# A nanobody against limonene-1,2-epoxide hydrolase

The surface covered by this nanobody comprised two helical stretches and neighbouring loops of limonene-1,2-epoxide hydrolase from Actinomycetota. All structures described here, and every gain, loss or tie, were computed rather than measured.

Target sequence: MASASDNEQLVRDMLSAWERRDSRFILEHLTEDAVYHAVPLRPVIGKAALTPWVTSFEDVAPGRLEVRNQVAGGDVVMNERTDHITIEGTEVSLAICAVFEIEEGRIRAWREYFDLAGLRASLP

Starting nanobody: QVQLQESGGGLVQAGGSLRLSCAASGNSISSYAFGWYRQAPGKEREFVAAITIRGRTFYADSVKGRFTISRDNAKNTVYLQMNSLKPEDTAVYYCASAFGLYWGQGTQVTVSS

Computed backbone of the complex, before any changes:
Amino acid sequence: MASASDNEQLVRDMLSAWERRDSRFILEHLTEDAVYHAVPLRPVIGKAALTPWVTSFEDVAPGRLEVRNQVAGGDVVMNERTDHITIEGTEVSLAICAVFEIEEGRIRAWREYFDLAGLRASLP
Amino acid sequence: QVQLQESGGGLVQAGGSLRLSCAASGNSISSYAFGWYRQAPGKEREFVAAITIRGRTFYADSVKGRFTISRDNAKNTVYLQMNSLKPEDTAVYYCASAFGLYWGQGTQVTVSS
Repeated sequence: MASASDNEQLVRDMLSAWERRDSRFILEHLTEDAVYHAVPLRPVIGKAALTPWVTSFEDVAPGRLEVRNQVAGGDVVMNERTDHITIEGTEVSLAICAVFEIEEGRIRAWREYFDLAGLRASLP
Repeated sequence: QVQLQESGGGLVQAGGSLRLSCAASGNSISSYAFGWYRQAPGKEREFVAAITIRGRTFYADSVKGRFTISRDNAKNTVYLQMNSLKPEDTAVYYCASAFGLYWGQGTQVTVSS
């Protein structure tokens, strides 16, 4: 059974995989029914629906996901970070608070809270 | 900002073909990956096909070999060629870009037996 420490490490490994564009690692650590929810936007439900999004990230310039704080309790991990990423050809720094719900070593839910209006204002 | 508009849906007999278009406006599509999704009544929206910035394609198992996604950056348009259509392909088809940041309004595809 995964511990809170194991769950915390899984989230760090997932962020590292995003930074290095390791789509295989990311997909292997999602449950089949995983939900990704950029909360101001429509959720993406299920690994099949997530696969092309995750995979397409391989074509985007590498980002840096700067974790400021991370805490774990039970099957939940939360972090506060600044993501330095490229969206629509524009480099942005996006402040995010995220919640991860973990089921037997795989992420079942990944919610991200951020300022959508601010993000849209920084895009061309 | 990108706005997406699907077209090309309609009624077609089983075994037939349709070509869906997703016209983008507001910005060039050359910097985006795109996907087609579909939703039948009472079901979750499901992945159909995707094409990356560099043109790599992905397909759901249920459509592989029958559907082809393509892009024409000069026309700012993404296409879904749907061949050998089956009644279970009946759904509203949606175009999406930029990790779900933008979605079209959808176009209805109805495949009769």

Residues are numbered sequentially along each chain, without an antibody numbering scheme. Each round altered the nanobody and compared it with the reference, the best design up to that point.

## CDR2 and CDR3

Round 1 made F99L in CDR3, where the phenylalanine lay against the target's W53 and F57. There was reason to expect binding neither stronger nor weaker, so the reference stood. Leucine only grazed target L41 and F57, suggesting that the aromatic packing contributed little.

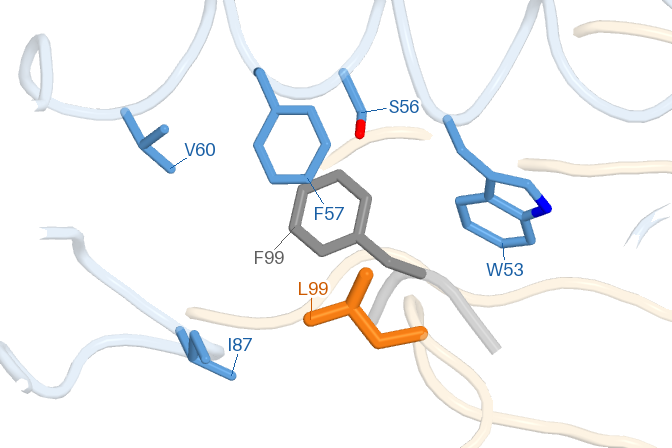
F99L near target W53 and F57, with the old side chain gray, the new one orange and target residues blue. Only one of the repeated predictions is pictured each time, with dashes for its possible hydrogen bonds; the discussion ignores those that don't recur across predictions.

Round 2 introduced F58D in CDR2, replacing a ring that rested on target T55. The predicted effect on binding was strongly unfavorable, and the change was dropped. No reliable pose emerged, but a small, charged carboxylate was probably a poor cover for this helical surface.

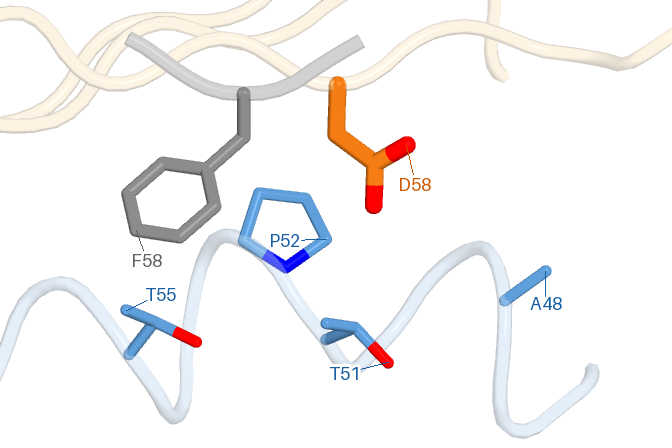
F58D beside target T51, P52 and T55.

Round 3 examined I53A, shortening a CDR2 side chain that packed against target D59. The prediction was essentially unaltered binding, and isoleucine stayed. Alanine scarcely reached D59, while nanobody A33 gained contact with target W53. Hydrophobic bulk beside an acidic residue apparently offered little.

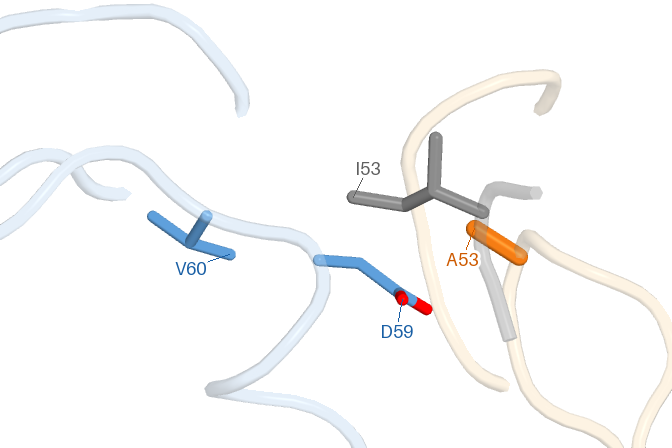
I53A with target D59 and V60.

Round 4 combined G100R/L101H in CDR3. The glycine had brushed target L41 and W53, and the leucine had packed against L41. The pair was expected to weaken the complex greatly and was discarded. The pose was uncertain. Large polar groups may have suited these hydrophobic neighbours badly, though neither change could be blamed alone.

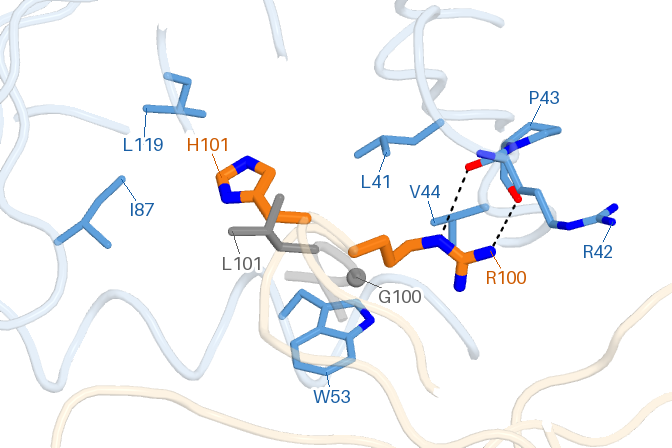
G100R/L101H near target L41, R42 and W53.

Round 5 returned to the ring over target T55 with F58L. Predicted binding deteriorated, and the reference was retained. Without a dependable pose the cause remained unclear, but hydrophobicity alone seemed insufficient.

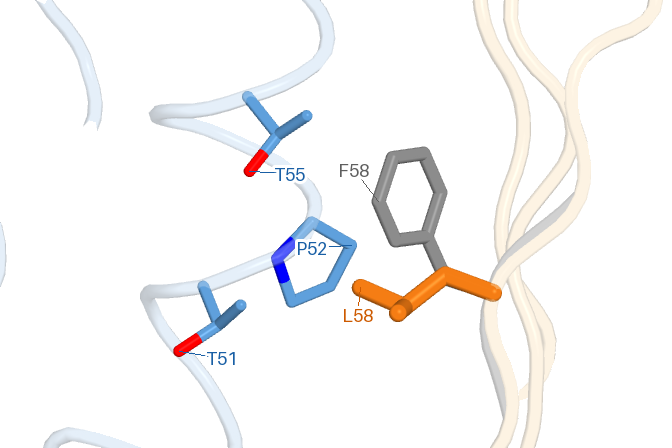
F58L, laid onto the earlier design's pose, with target T51, P52 and T55.

Round 6 replaced the same ring on T55 through F58M. Here there was reason to expect weaker binding, and phenylalanine was kept. Methionine reached target P52 and T55, and nanobody Q1 gained packing on target R120. Taken together, the substitutions at 58 suggested that a flat, rigid ring fitted the helix better than an acidic or aliphatic chain.

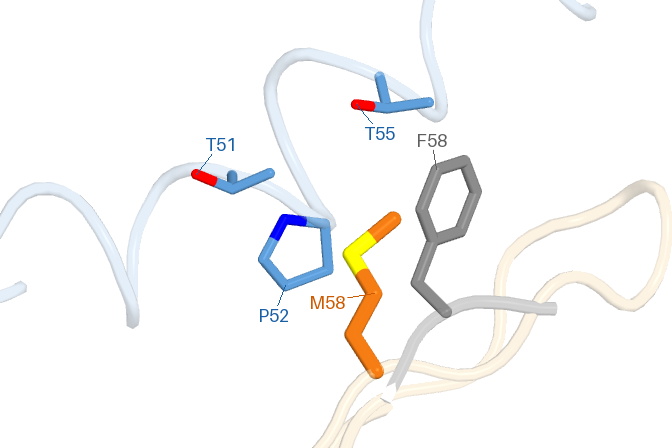
F58M against target T51, P52 and T55.

## Around target E88 and W53

Round 7 made Y32I in CDR1, where tyrosine both packed against target E88 and hydrogen-bonded to it. The computed verdict on binding was favorable, and this design became the reference. Isoleucine kept the packing without the hydrogen bond, while nanobody S31 settled against E88 and nanobody A50 against target W53. The smaller side chain may have allowed closer seating, outweighing the lost bond.

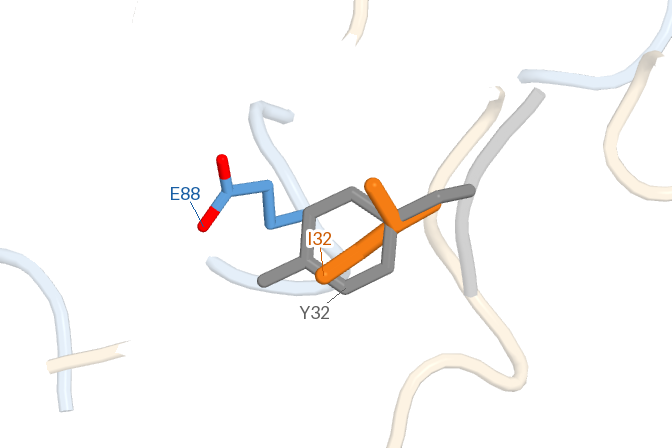
Y32I beside target E88.

Round 8 examined A98L, enlarging a CDR3 residue that touched target W53. The prediction was greatly enhanced binding, and the change joined Y32I in the reference. Leucine packed against target P52 and W53, and its backbone hydrogen-bonded to W53. Nanobody F99 gained packing on target L41 and I87, as did L101 on L41, although nanobody Y37 and A50 lost their contacts with W53. Leucine probably filled space over the proline and tryptophan rings that alanine had left open.

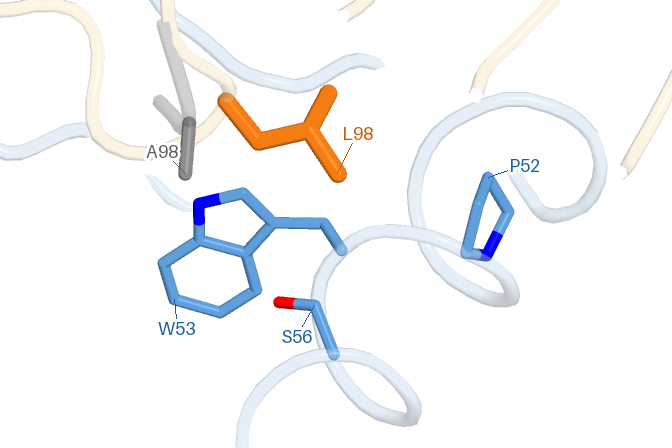
A98L with target P52, W53 and S56.

Round 9 paired S31T/A50K. The CDR1 serine lay at the fringe of target E88 and G89, and the CDR2 alanine sat against target P52. A much weaker complex was expected, so neither was adopted. No trustworthy pose was obtained. A long, charged lysine crowded against proline was a plausible cause, but the changes were not separated.

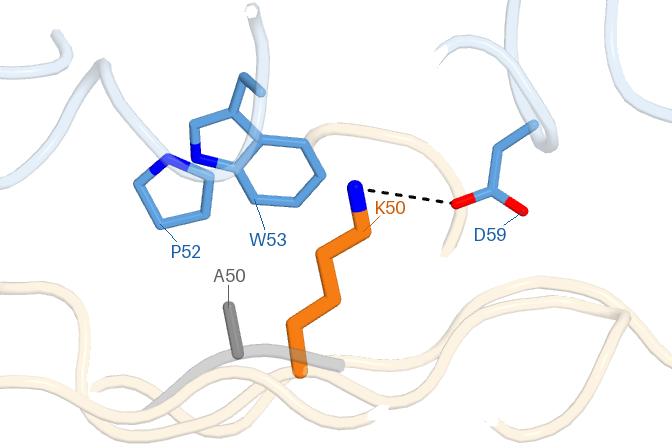
A50K near target P52, W53 and D59.

Round 10 tested S31Y alone, at the same light contact with E88 and G89. Predicted binding remained comparable, and serine stayed. Tyrosine packed against both target residues, so added contact with this loop did not seem to be an advantage in itself.

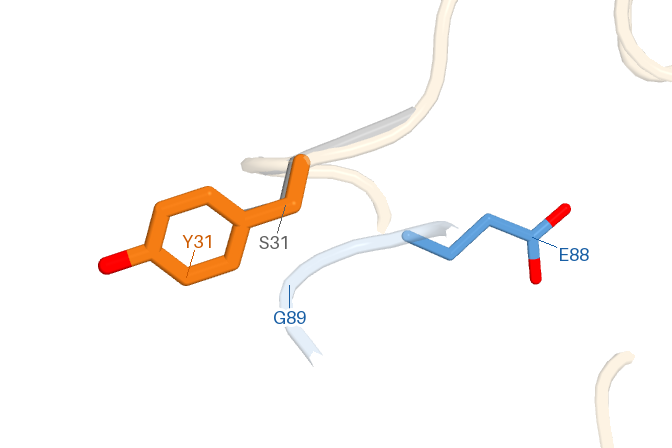
S31Y beside target E88 and G89.

Round 11 made L98F, replacing the leucine that covered target P52 and W53 and bonded to W53 through its backbone. There was reason to expect far weaker binding, and leucine was retained. Phenylalanine preserved those contacts and added target S56, while nanobody F99 reached target L119, but nanobody Y102 lost its hydrogen bond to target E88. The ring may have been too bulky, displacing the rest of CDR3. Position 98 thus appeared to have an optimal size.

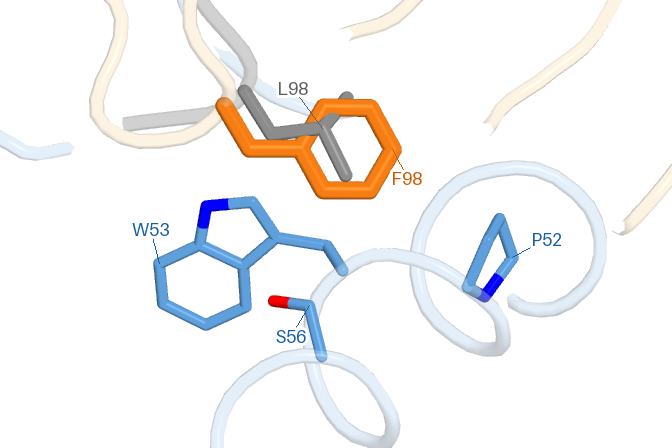
L98F against target P52, W53 and S56.

## The rim of the interface

Round 12 combined S31L/F99N. The serine had skimmed target E88 and G89, while the phenylalanine now packed against target L41 and I87. The predicted effect on binding was favorable, and both changes entered the reference. Leucine packed against E88, whereas asparagine only grazed target L41, W53 and I87. These contacts did not explain the gain or assign it to either change, though the ring at 99 again appeared dispensable.

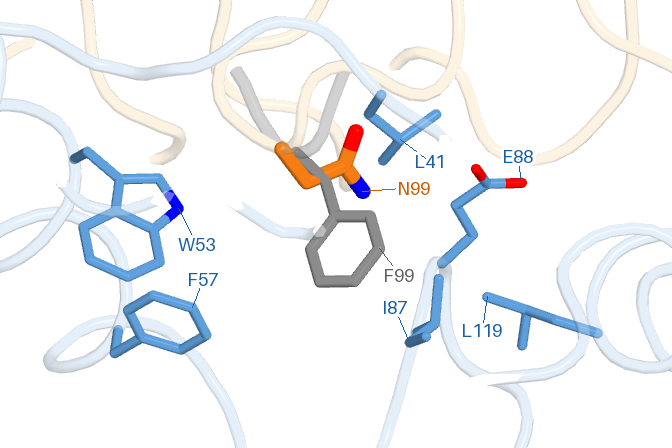
F99N among target L41, W53, I87 and E88.

Round 13 examined L101M, where leucine packed against target L41 and its backbone hydrogen-bonded to target R120. The prediction was no real difference in binding, and the reference stood. Methionine kept the backbone bond but packed against target L116, L119 and R120 instead, apparently trading one largely hydrophobic contact for another of similar value.

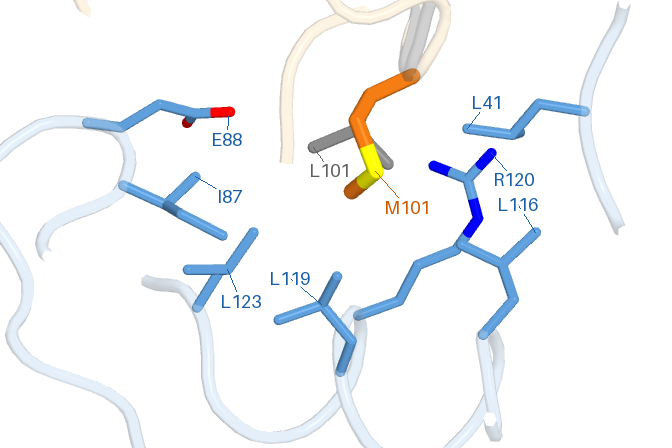
L101M near target L41, L116, L119 and R120.

Round 14 introduced Y102H at a CDR3 tyrosine that packed against and hydrogen-bonded to target E88. This was expected to leave the complex about as stable, and it was not carried forward. Histidine maintained both interactions, and nanobody N99 also hydrogen-bonded to E88. Either polar ring seemed able to serve the glutamate.

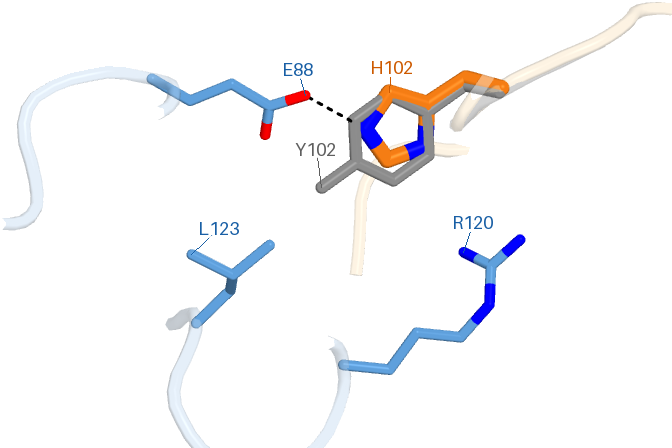
Y102H with target E88, R120 and L123.

Round 15 paired A33G/L101T. The CDR1 alanine had just touched target S56, while the leucine held its packing on target L41 and its backbone bond to R120. Predicted binding deteriorated sharply, and both changes were discarded. Glycine made no lasting contact, and threonine only brushed L41 and R120. Nanobody N27 and S28 gained hydrogen bonds to the target backbone at P124 and E88, respectively. However, nanobody R45 lost its packing on target R42, and I53 its backbone bond to target D59. Reduced hydrophobic contact at 101, a looser CDR1, or both could have been responsible.

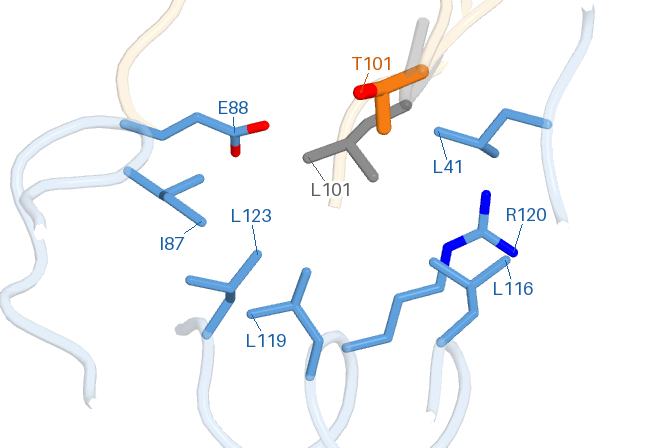
L101T near target L41, L119 and R120.

Round 16 made L31D, replacing the leucine that lay against target E88. There was reason to expect binding of similar strength, so leucine remained. Aspartate packed against target E88 and G89 despite sharing the glutamate's charge. As with S31Y, this suggested a tolerant position, perhaps open to solvent.

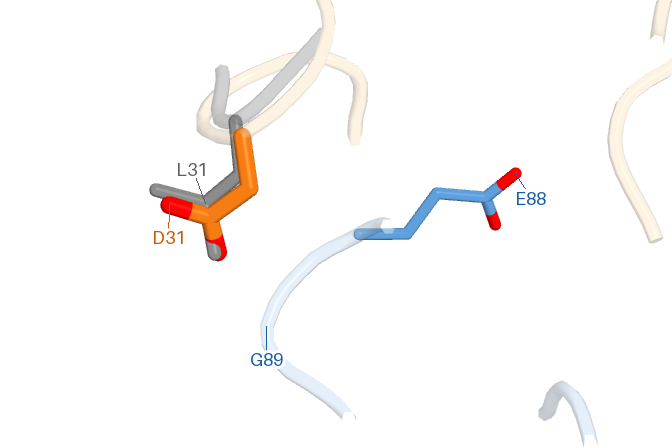
L31D beside target E88 and G89.

## What the target wants from a binder

The best design, from round 12, carried S31L/Y32I/A98L/F99N. Its modelled interface was confident, and it was predicted to bind far better than the starting nanobody.

Final nanobody: QVQLQESGGGLVQAGGSLRLSCAASGNSISLIAFGWYRQAPGKEREFVAAITIRGRTFYADSVKGRFTISRDNAKNTVYLQMNSLKPEDTAVYYCASLNGLYWGQGTQVTVSS

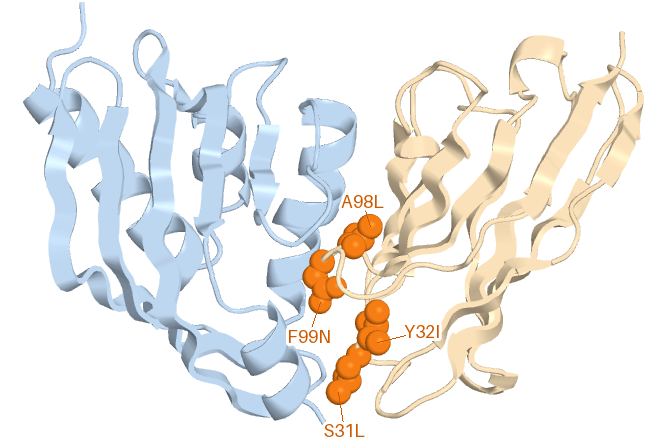
The final complex, with the target pale blue, the nanobody pale orange and side chains that differ from the start shown as orange spheres.

The predictions favored close, well-sized hydrophobic cover of the target helix bearing P52, W53 and T55. Leucine at nanobody position 98 outperformed both alanine and phenylalanine over P52 and W53. At 58, phenylalanine was preferred to every alternative tried, and it finally covered target T51, P52 and T55. Nanobody F47 and A50 also lay along this helix, while T52, I53 and R54 made polar contacts with target D59.

Against target E88, the predictions favored isoleucine over tyrosine at nanobody position 32 and accepted either tyrosine or histidine as a hydrogen-bonding ring at 102. Position 101 accommodated leucine or methionine, each with a backbone bond to target R120. The side chains at 31, 53 and 99 were more forgiving.

The predictions argued against removing the ring at 58, above all for an acidic residue, and against overfilling 98. They also disfavored G100R/L101H, S31T/A50K and A33G/L101T, although only as pairs. Throughout, fit appeared to matter more than added contact.